# Design review: an antibody Fv against a phage gp6-like head-tail connector protein

The target was a phage gp6-like head-tail connector protein from Hyphomicrobiales, or possibly one domain of it.

Target sequence: MIVSFETSALRALCASLDAAERELGADDARSLNTILSDIEALDTANEFLELAMDDARVLSSNAIEVAVGREHRAILVPVGVRYRIQPDGSPDWSTVRYLKLTALPPRR

Starting Fv: VH: QVQLVQSGAEVKKPGASVKVSCKAFGYIFTDHQMHWVRQAPGQGLEWVGWIDPDDGLTNYAQKFQGRVTMTRDTSISTAYMELSRLRSDDTAVYYCARTDEYKRKMDIWGQGTMVTVSS VL: DIQMTQSPSSVSASVGDRVTIACRASESNSLSVNWYQQRPGKAPQLLIYALKKLQSGVPSRFSGSGSGTDFTLTINSLQPEDFATYYCQQSLRFGSTFGGGTKLEIK

Modelled complex:
Amino acid sequence: MIVSFETSALRALCASLDAAERELGADDARSLNTILSDIEALDTANEFLELAMDDARVLSSNAIEVAVGREHRAILVPVGVRYRIQPDGSPDWSTVRYLKLTALPPRR
Amino acid sequence: QVQLVQSGAEVKKPGASVKVSCKAFGYIFTDHQMHWVRQAPGQGLEWVGWIDPDDGLTNYAQKFQGRVTMTRDTSISTAYMELSRLRSDDTAVYYCARTDEYKRKMDIWGQGTMVTVSS
Amino acid sequence: DIQMTQSPSSVSASVGDRVTIACRASESNSLSVNWYQQRPGKAPQLLIYALKKLQSGVPSRFSGSGSGTDFTLTINSLQPEDFATYYCQQSLRFGSTFGGGTKLEIK
């Protein structure tokens, strides 16, 4: 899948291990590396949700929340015009091929 | 036809530098990340780093930090790898390899460039 | 840095045999694992990406699998053209690592 970033700061944070470690710490930077790499390797958001199982969930806002190590979480939203909407208004995640990282907040 | 064509073999002395070129054909050069991978004689593959040709962003393996510089010229669809302060254990075939547009696999490889470092 | 440990370093087999090559990552259960074939004097060629996805044009006798940090390439019914060296790769966003290689030789 293609991953885009809400802000230039997020894009820079996700550009190298050094940038991610400075912001998130070493363990959470390694987790982010794995999560982004898995998303990029997979064809659809549904494949990622199946892979992540209990580490990820779909929020009521129709965003994906995934755990990033112990201290953080990633918030990803479907983007583009080429995915389908189900009758209940939720995305058909099997048609979602583009995700945008909107935030890396602390875990609740 | 999608293809990567590398510059010819180089013979260098220890302490010198080498710059290998990789010219891309048949695809949009800036849509695909370019990796460099080397292979010493009789040994395995070793990742050197990547360059994103779109913005020139680079990422190098820790072993090569401070000695490698990757650049590109988008006007001629060419990537470059320069390795400085050469030593005999830098003797290897150096490959360029592009990724697919999703940056997940090295699907097209150059023919390789032999770099020999000897006194 | 992630280390990729590949085994065996060499294997002898006959045409028609089934061969399994193993690779272990030092950390992470990422599915971003690729497999390459390299013939002597040639550049590597991609076989498998994203753990188990077959590259276009690669015969179906090649398959990839794995979970956690353990990954395998399986070749069913070896053909004469399959005698080569095989490499696993963990291809992560912040960097990549190859396994040490497995030389598959004719028995």
């Amino acid at each position: 899948m293609i991953v885009s970033f809400e802000t230039s700061a997020l894009r820079a944070l996700c550009a190298s291990l050094d940038a991610a470690e400075r912001e998130l710490g070493a363990d959470d930077a390694r987790s982010l590396n794995t999560i982004l790499s898995d998303i990029e390797a997979l064809d659809t958001a549904n494949e990622f949700l199946e892979l992540a199982m209990d580490d990820a969930r779909v929020l009521s806002s129709n965003a994906i929340e995934v755990a990033v190590g112990r201290e953080h979480r990633a918030i990803l939203v479907p983007v583009g015009v080429r995915y389908r909407i189900q009758p209940d208004g939720s995305p058909d995640w099997s048609t979602v091929r583009y995700l945008k990282l909107t935030a890396l907040p602390p875990r609740r | 036809q999608v293809q990567l064509v590398q510059s010819g073999a180089e013979v260098k002395k220890p302490g010198a530098s080498v710059k290998v070129s990789c010219k891309a054909f048949g695809y949009i050069f800036t849509d695909h990340q370019m990796h460099w991978v080397r292979q010493a004689p009789g040994q395995g593959l070793e990742w050197v780093g990547w360059i994103d040709p779109d913005d020139g962003l680079t990422n190098y393996a820790q072993k090569f930090q401070g000695r490698v510089t990757m650049t590109r010229d988008t006007s001629i669809s060419t990537a470059y790898m320069e390795l400085s302060r050469l030593r005999s254990d830098d003797t290897a075939v150096y490959y360029c390899a592009r990724t697919d547009e999703y940056k997940r696999k090295m699907d097209i490889w150059g023919q390789g460039t032999m770099v020999t470092v000897s006194s | 840095d992630i280390q990729m440990t590949q085994s065996p370093s060499s294997v002898s087999a006959s045409v028609g045999d089934r061969v399994t090559i193993a690779c272990r990552a030092s950390e992470s259960n990422s599915l971003s694992v690729n497999w390459y074939q390299q013939r002597p004097g040639k550049a590597p060629q991609l076989l498998i990406y994203a753990l188990k996805k077959l590259q276009s044009g690669v015969p179906s006798r090649f398959s990839g699998s794995g979970s956690g940090t353990d990954f395998t390439l399986t070749i069913n019914s070896l053909q004469p053209e399959d005698f080569a060296t095989y490499y696993c790769q963990q291809s992560l966003r912040f960097g990549s690592t190859f396994g040490g290689g497995t030389k598959l030789e004719i028995k």

The site was mostly helical, taking in target residues C14 to L17, a stretch from R30 to D43, and E47 and L51. In the starting model, light-chain CDR-L3 lay against target C14 to L17, N33 and S37, CDR-L1 met target D38, and heavy-chain CDR-H3 reached target A41 and D43. Numbering is sequential along each chain and follows no antibody scheme.

All structures and binding outcomes here are computed predictions, with no experimental measurements behind them. Each step was built on the incumbent, the best design up to that point.

## 1. Light-chain L92N

After L92N, the binder was predicted to hold the target far more loosely than the incumbent did. Light-chain L92, in CDR-L3, had rested against target N33 and S37. Asparagine is similar in size but polar, and the variant could not be placed reliably on the target. Leucine's nonpolar surface may have mattered even beside these polar neighbours.

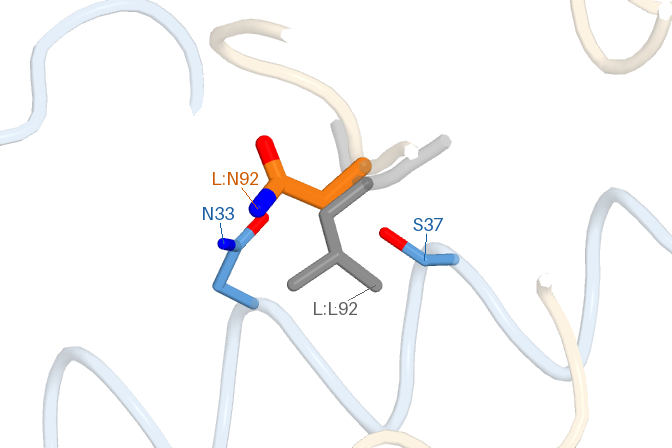
Light-chain L92N beside target N33 and S37, with the old side chain gray, the new one orange and target residues blue. Here and below, any dashes link polar atoms that lie close in one sampled model; a bond that most other predictions lack is treated as absent in the text.

## 2. Light-chain L92T+R93Q+F94H

With L92T+R93Q+F94H present, the modelled hold loosened sharply. These replacements changed three adjacent CDR-L3 contact residues. Next to light-chain L92, R93 had formed a salt bridge with target E40, and light-chain F94 had covered target C14 to L17, A20 and N33. No dependable binding arrangement emerged. The loop had lost both charge and nonpolar surface, but no single replacement could be blamed.

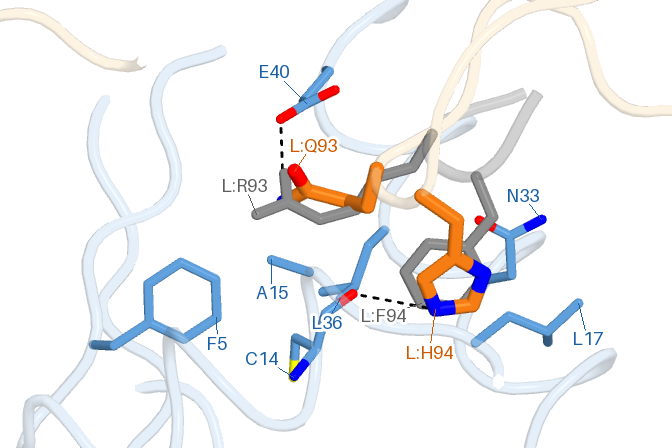
Light-chain R93Q and F94H, with target residues including C14, L17, N33 and E40.

## 3. Light-chain L92V

The sequence containing L92V bound far more loosely in the prediction. Valine kept the position nonpolar, yet no trustworthy complex replaced the one in which leucine met target N33 and S37. Hydrophobicity alone therefore seemed insufficient. Valine is shorter and branches next to the backbone, which could alter both reach and loop shape.

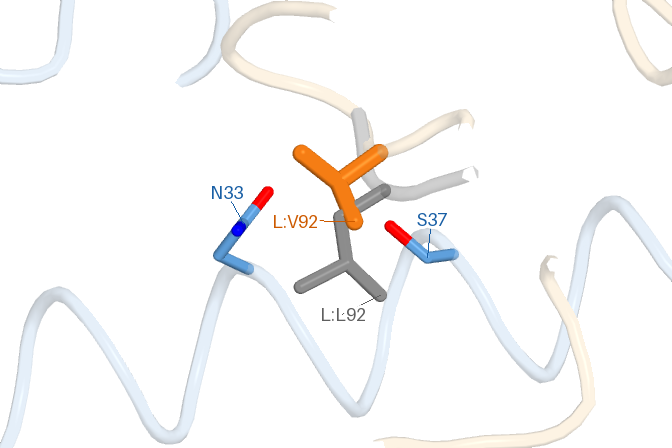
Light-chain L92V near target N33 and S37.

## 4. Light-chain L92E

When the binder took on L92E, its predicted engagement was severely impaired. Glutamate put a charge where leucine had lain against target N33 and S37, and the binder's placement was again uncertain. Burying an unpaired charge is costly, but the common thread among the single replacements here was probably the loss of leucine's particular nonpolar shape.

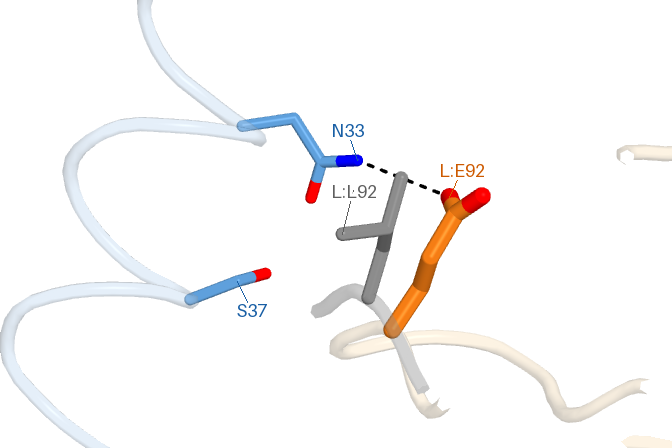
Light-chain L92E with target N33 and S37.

## 5. Light-chain R93Y

The binder with R93Y was expected to bind less avidly than the incumbent. Tyrosine kept the position's backbone hydrogen bonds to target N33 and S37 and lay against C14, L36 and E40. It gave up arginine's salt bridge to target E40 and hydrogen bond to the C14 backbone.

Nearby, light-chain L92 lost contact with target S37, and light-chain F94 with target A15, suggesting that the rigid ring unsettled the loop. New contacts from heavy-chain R104 and light-chain S32 evidently did not compensate.

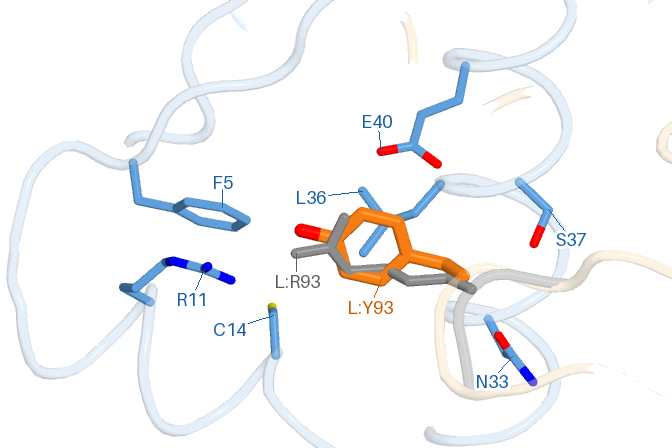
Light-chain R93Y among target residues including C14, N33, L36, S37 and E40.

## 6. Light-chain S30I

After S30I, the computed grip was much looser than the incumbent's. Light-chain S30, in CDR-L1, had donated a hydrogen bond to target D38. Isoleucine has no side-chain donor and only grazed target T34 and D38, probably leaving the carboxylate short of a partner. Heavy-chain R104 also lost its hydrogen bond to the target A41 backbone, and light-chain A50 lost its contact with that residue.

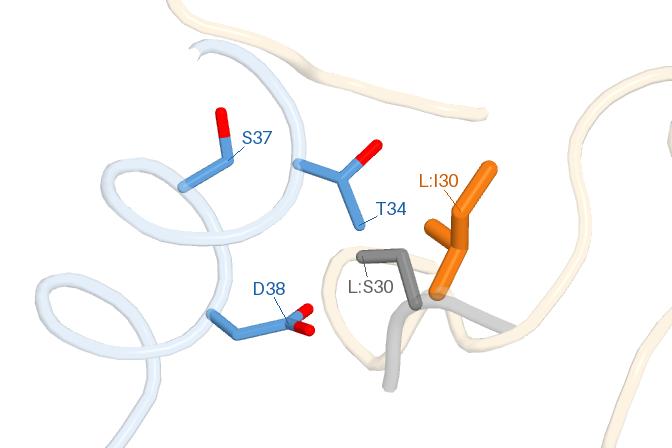
Light-chain S30I beside target T34, S37 and D38.

## 7. Light-chain S30H

With S30H in place, the hold was predicted to loosen. Histidine retained a hydrogen bond to target D38 and added packing against D38 and L51, so the contacts did not explain the decline. The loss was smaller than with isoleucine, consistent with a position that preferred a hydrogen-bonding side chain, ideally a small one.

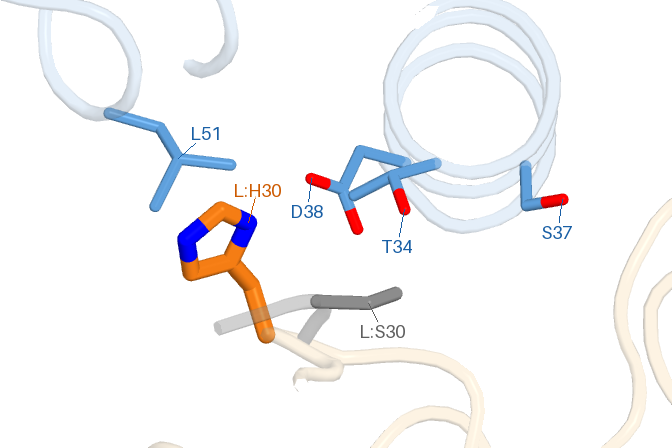
Light-chain S30H with target T34, S37, D38 and L51.

## 8. Heavy-chain L57F

The sequence containing L57F was predicted to bind more tightly. In CDR-H2, leucine had only brushed target A15, whereas phenylalanine settled against it. The broader ring plausibly covered the alanine's methyl group better.

Elsewhere, heavy-chain R104 exchanged its salt bridge to target D43 and hydrogen bond to the A41 backbone for packing and a salt bridge with E40, so some of the gain may have been indirect. L57F was carried forward in the new incumbent.

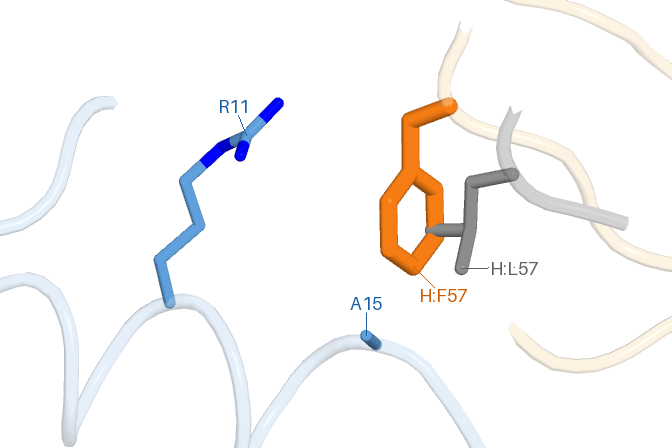
Heavy-chain L57F near target R11 and A15.

## 9. Heavy-chain K103H + light-chain N29V+V33F

When the binder took on heavy-chain K103H and light-chain N29V+V33F, its modelled engagement was roughly preserved. In CDR-H3, histidine traded lysine's salt bridge with target D43 for a hydrogen bond and leaned on target A41. Light-chain position 29 lost a faint contact with target T34, and light-chain position 33 had no consistent target contact before or after.

Light-chain S32 and L92 also lost their packing against the target. That this was tolerated hinted that the leucine mattered partly for loop shape. Gains and losses may have cancelled, and the incumbent stayed.

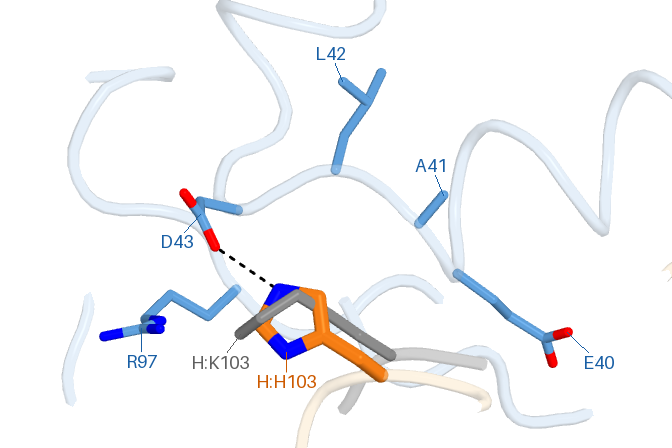
Heavy-chain K103H with target E40, A41, L42, D43 and R97.

## 10. Light-chain R93M

The binder with R93M was expected to bind about as avidly as the incumbent. Methionine lost the salt bridge to target E40 and the hydrogen bond to the C14 backbone. However, it lay along target F5, L36 and E40 and kept the backbone hydrogen bonds to N33 and S37. Heavy-chain D52 and F57 gained contacts with target R11 and A12 respectively, while heavy-chain N59 lost its bond to target A15.

Taken with R93Y, this suggested that a long, flexible side chain mattered more here than charge. Arginine was retained.

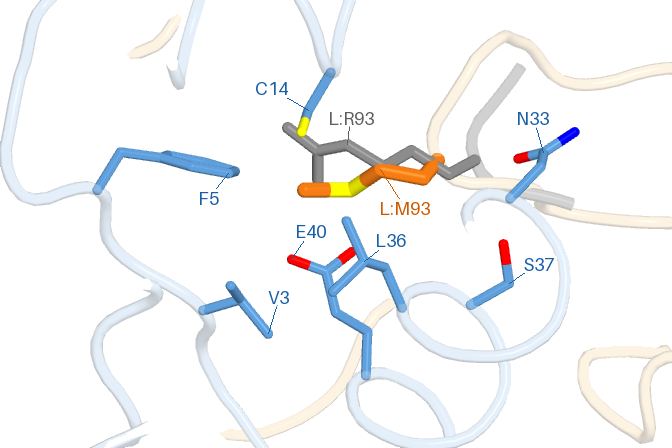
Light-chain R93M among target residues including F5, C14, L36 and E40.

## 11. Light-chain N29Y

After N29Y, the binder held the target more loosely in the model than the incumbent did. Both asparagine and tyrosine at this CDR-L1 position made only glancing contact with target T34, so the contacts offered no explanation.

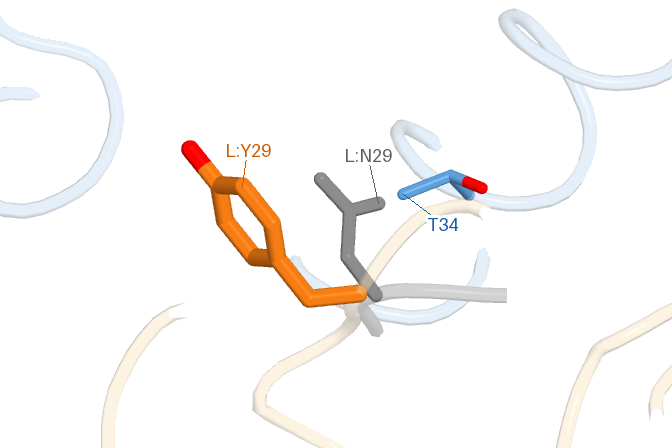
Light-chain N29Y beside target T34.

## 12. Heavy-chain N59F

With N59F present, the predicted hold weakened greatly. Heavy-chain N59, in CDR-H2, had formed a hydrogen bond with the backbone of target A15, which a phenylalanine side chain cannot do. The variant had no reliable placement. Since the same bond had vanished in step 10 without evident cost, the ring's bulk may have been the larger problem.

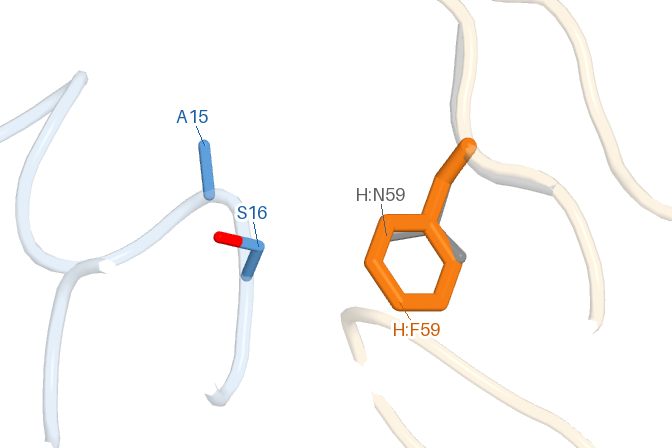
Heavy-chain N59F, laid onto the earlier design's pose, with target A15 and S16.

## 13. Light-chain N29Q+A50W+F94N

The sequence containing N29Q+A50W+F94N was computed to bind far more loosely. Light-chain N29 had skimmed target T34, light-chain A50 in CDR-L2 had sat against target A41, and light-chain F94 had covered the patch around target L17. The new complex was too uncertain to yield contacts. Crowding by tryptophan and loss of the phenylalanine ring were both plausible causes, but neither was isolated.

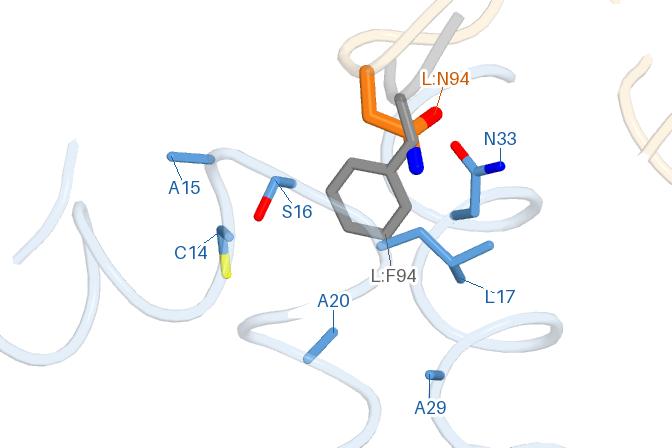
Light-chain F94N, laid onto the earlier design's pose, with target residues including A15, S16, L17 and N33.

## 14. Heavy-chain F57I + light-chain L92I+R93K

When the binder took on heavy-chain F57I and light-chain L92I+R93K, its predicted engagement was badly impaired. The original residues had met target A15, the helix around S37, and E40 respectively, and no credible bound arrangement remained. Each replacement kept its broad chemical class, so shape was the likelier issue. Isoleucine branches near the backbone, as valine did in step 3, though its share of the loss could not be separated.

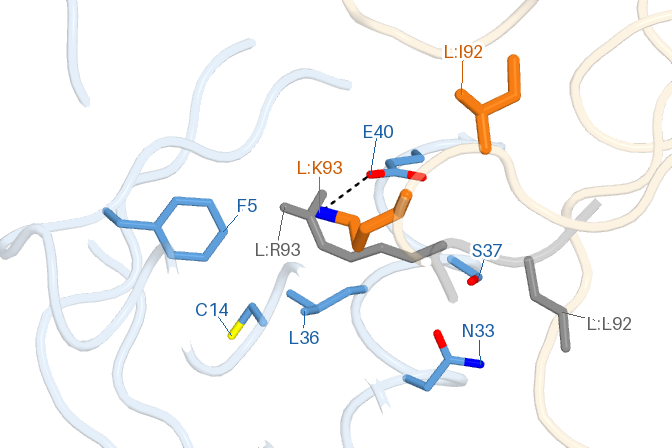
Light-chain L92I and R93K with target F5, C14, N33, L36, S37 and E40.

## 15. Heavy-chain Q33E

The binder with Q33E was expected to bind with about the incumbent's strength. Neither glutamine nor glutamate at this CDR-H1 position contacted the target consistently, which probably explained why the added charge made little difference. The replacement was not kept.

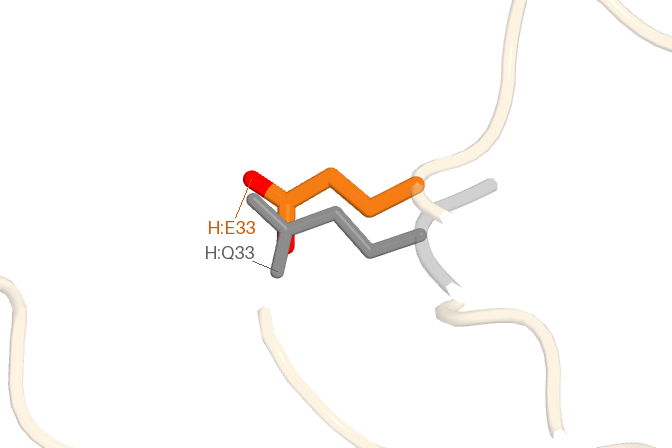
Heavy-chain Q33E, with no target residue close enough to be drawn.

## 16. Heavy-chain E101L+Y102S + light-chain S32L

After heavy-chain E101L+Y102S and light-chain S32L, the binder was predicted to hold the target more tightly than the incumbent did. In CDR-H3, heavy-chain L101 only grazed target I2, as glutamate had. Heavy-chain Y102 had touched target M1 and Y98, whereas serine formed a hydrogen bond with the target E40 backbone. In CDR-L1, light-chain S32 had rested on target S37, whereas leucine reached D38, L42 and L51, plausibly a good match for those two target leucines.

Light-chain N29 and Y49 gained hydrogen bonds to target T34 and D43 respectively. The links from heavy-chain D55 to target R11, heavy-chain N59 to target A15, and the light-chain L31 backbone to target D38 disappeared. No replacement could be credited alone, and all three were carried forward.

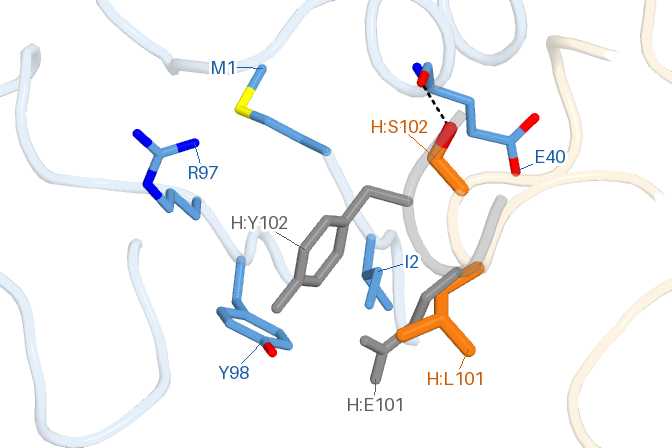
Heavy-chain E101L and Y102S with target M1, I2, E40, R97 and Y98.

## The resulting design

The best design came from step 16 and carried heavy-chain L57F+E101L+Y102S and light-chain S32L. It was predicted to bind far more tightly than the starting Fv, with a confidently modelled interface.

Final Fv: VH: QVQLVQSGAEVKKPGASVKVSCKAFGYIFTDHQMHWVRQAPGQGLEWVGWIDPDDGFTNYAQKFQGRVTMTRDTSISTAYMELSRLRSDDTAVYYCARTDLSKRKMDIWGQGTMVTVSS VL: DIQMTQSPSSVSASVGDRVTIACRASESNSLLVNWYQQRPGKAPQLLIYALKKLQSGVPSRFSGSGSGTDFTLTINSLQPEDFATYYCQQSLRFGSTFGGGTKLEIK

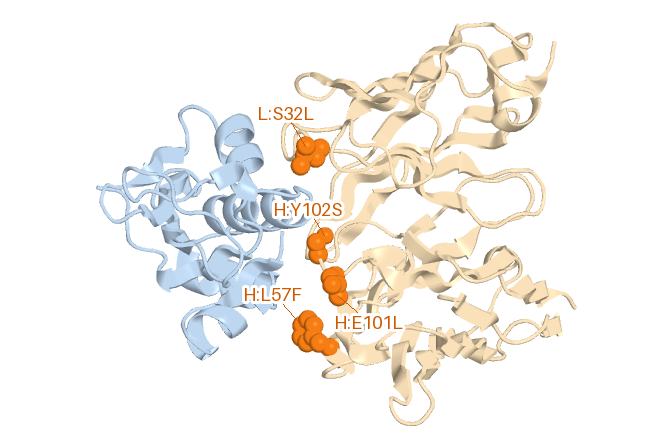
The whole final complex, with the target pale blue, the binder pale orange and side chains that differ from the start as orange spheres.

## What the target wants from a binder

The predictions favored an interface carried mainly by the light chain. In CDR-L3, that meant leucine at 92 beside target S37 and a long, flexible arginine or methionine at 93 along target L36 and E40. Light-chain F94 covered target A15 to L17, although it was never replaced alone. In CDR-L1, they favored a small hydrogen-bond donor, serine, at 30 facing target D38.

Around this core, the models preferred an aromatic ring at heavy-chain 57, though its contact with target A15 was not among those of the final interface. They also favored light-chain L32, against target L42 and L51, in combination with heavy-chain L101 and S102. The target's acidic residues found positive partners, with heavy-chain R104 at target E40 and light-chain K53 at target D43 and E47.

The predictions argued against polar, charged or shorter branched residues at light-chain 92, larger side chains at light-chain 30, and aromatic rings at light-chain 29, light-chain 93 or heavy-chain 59.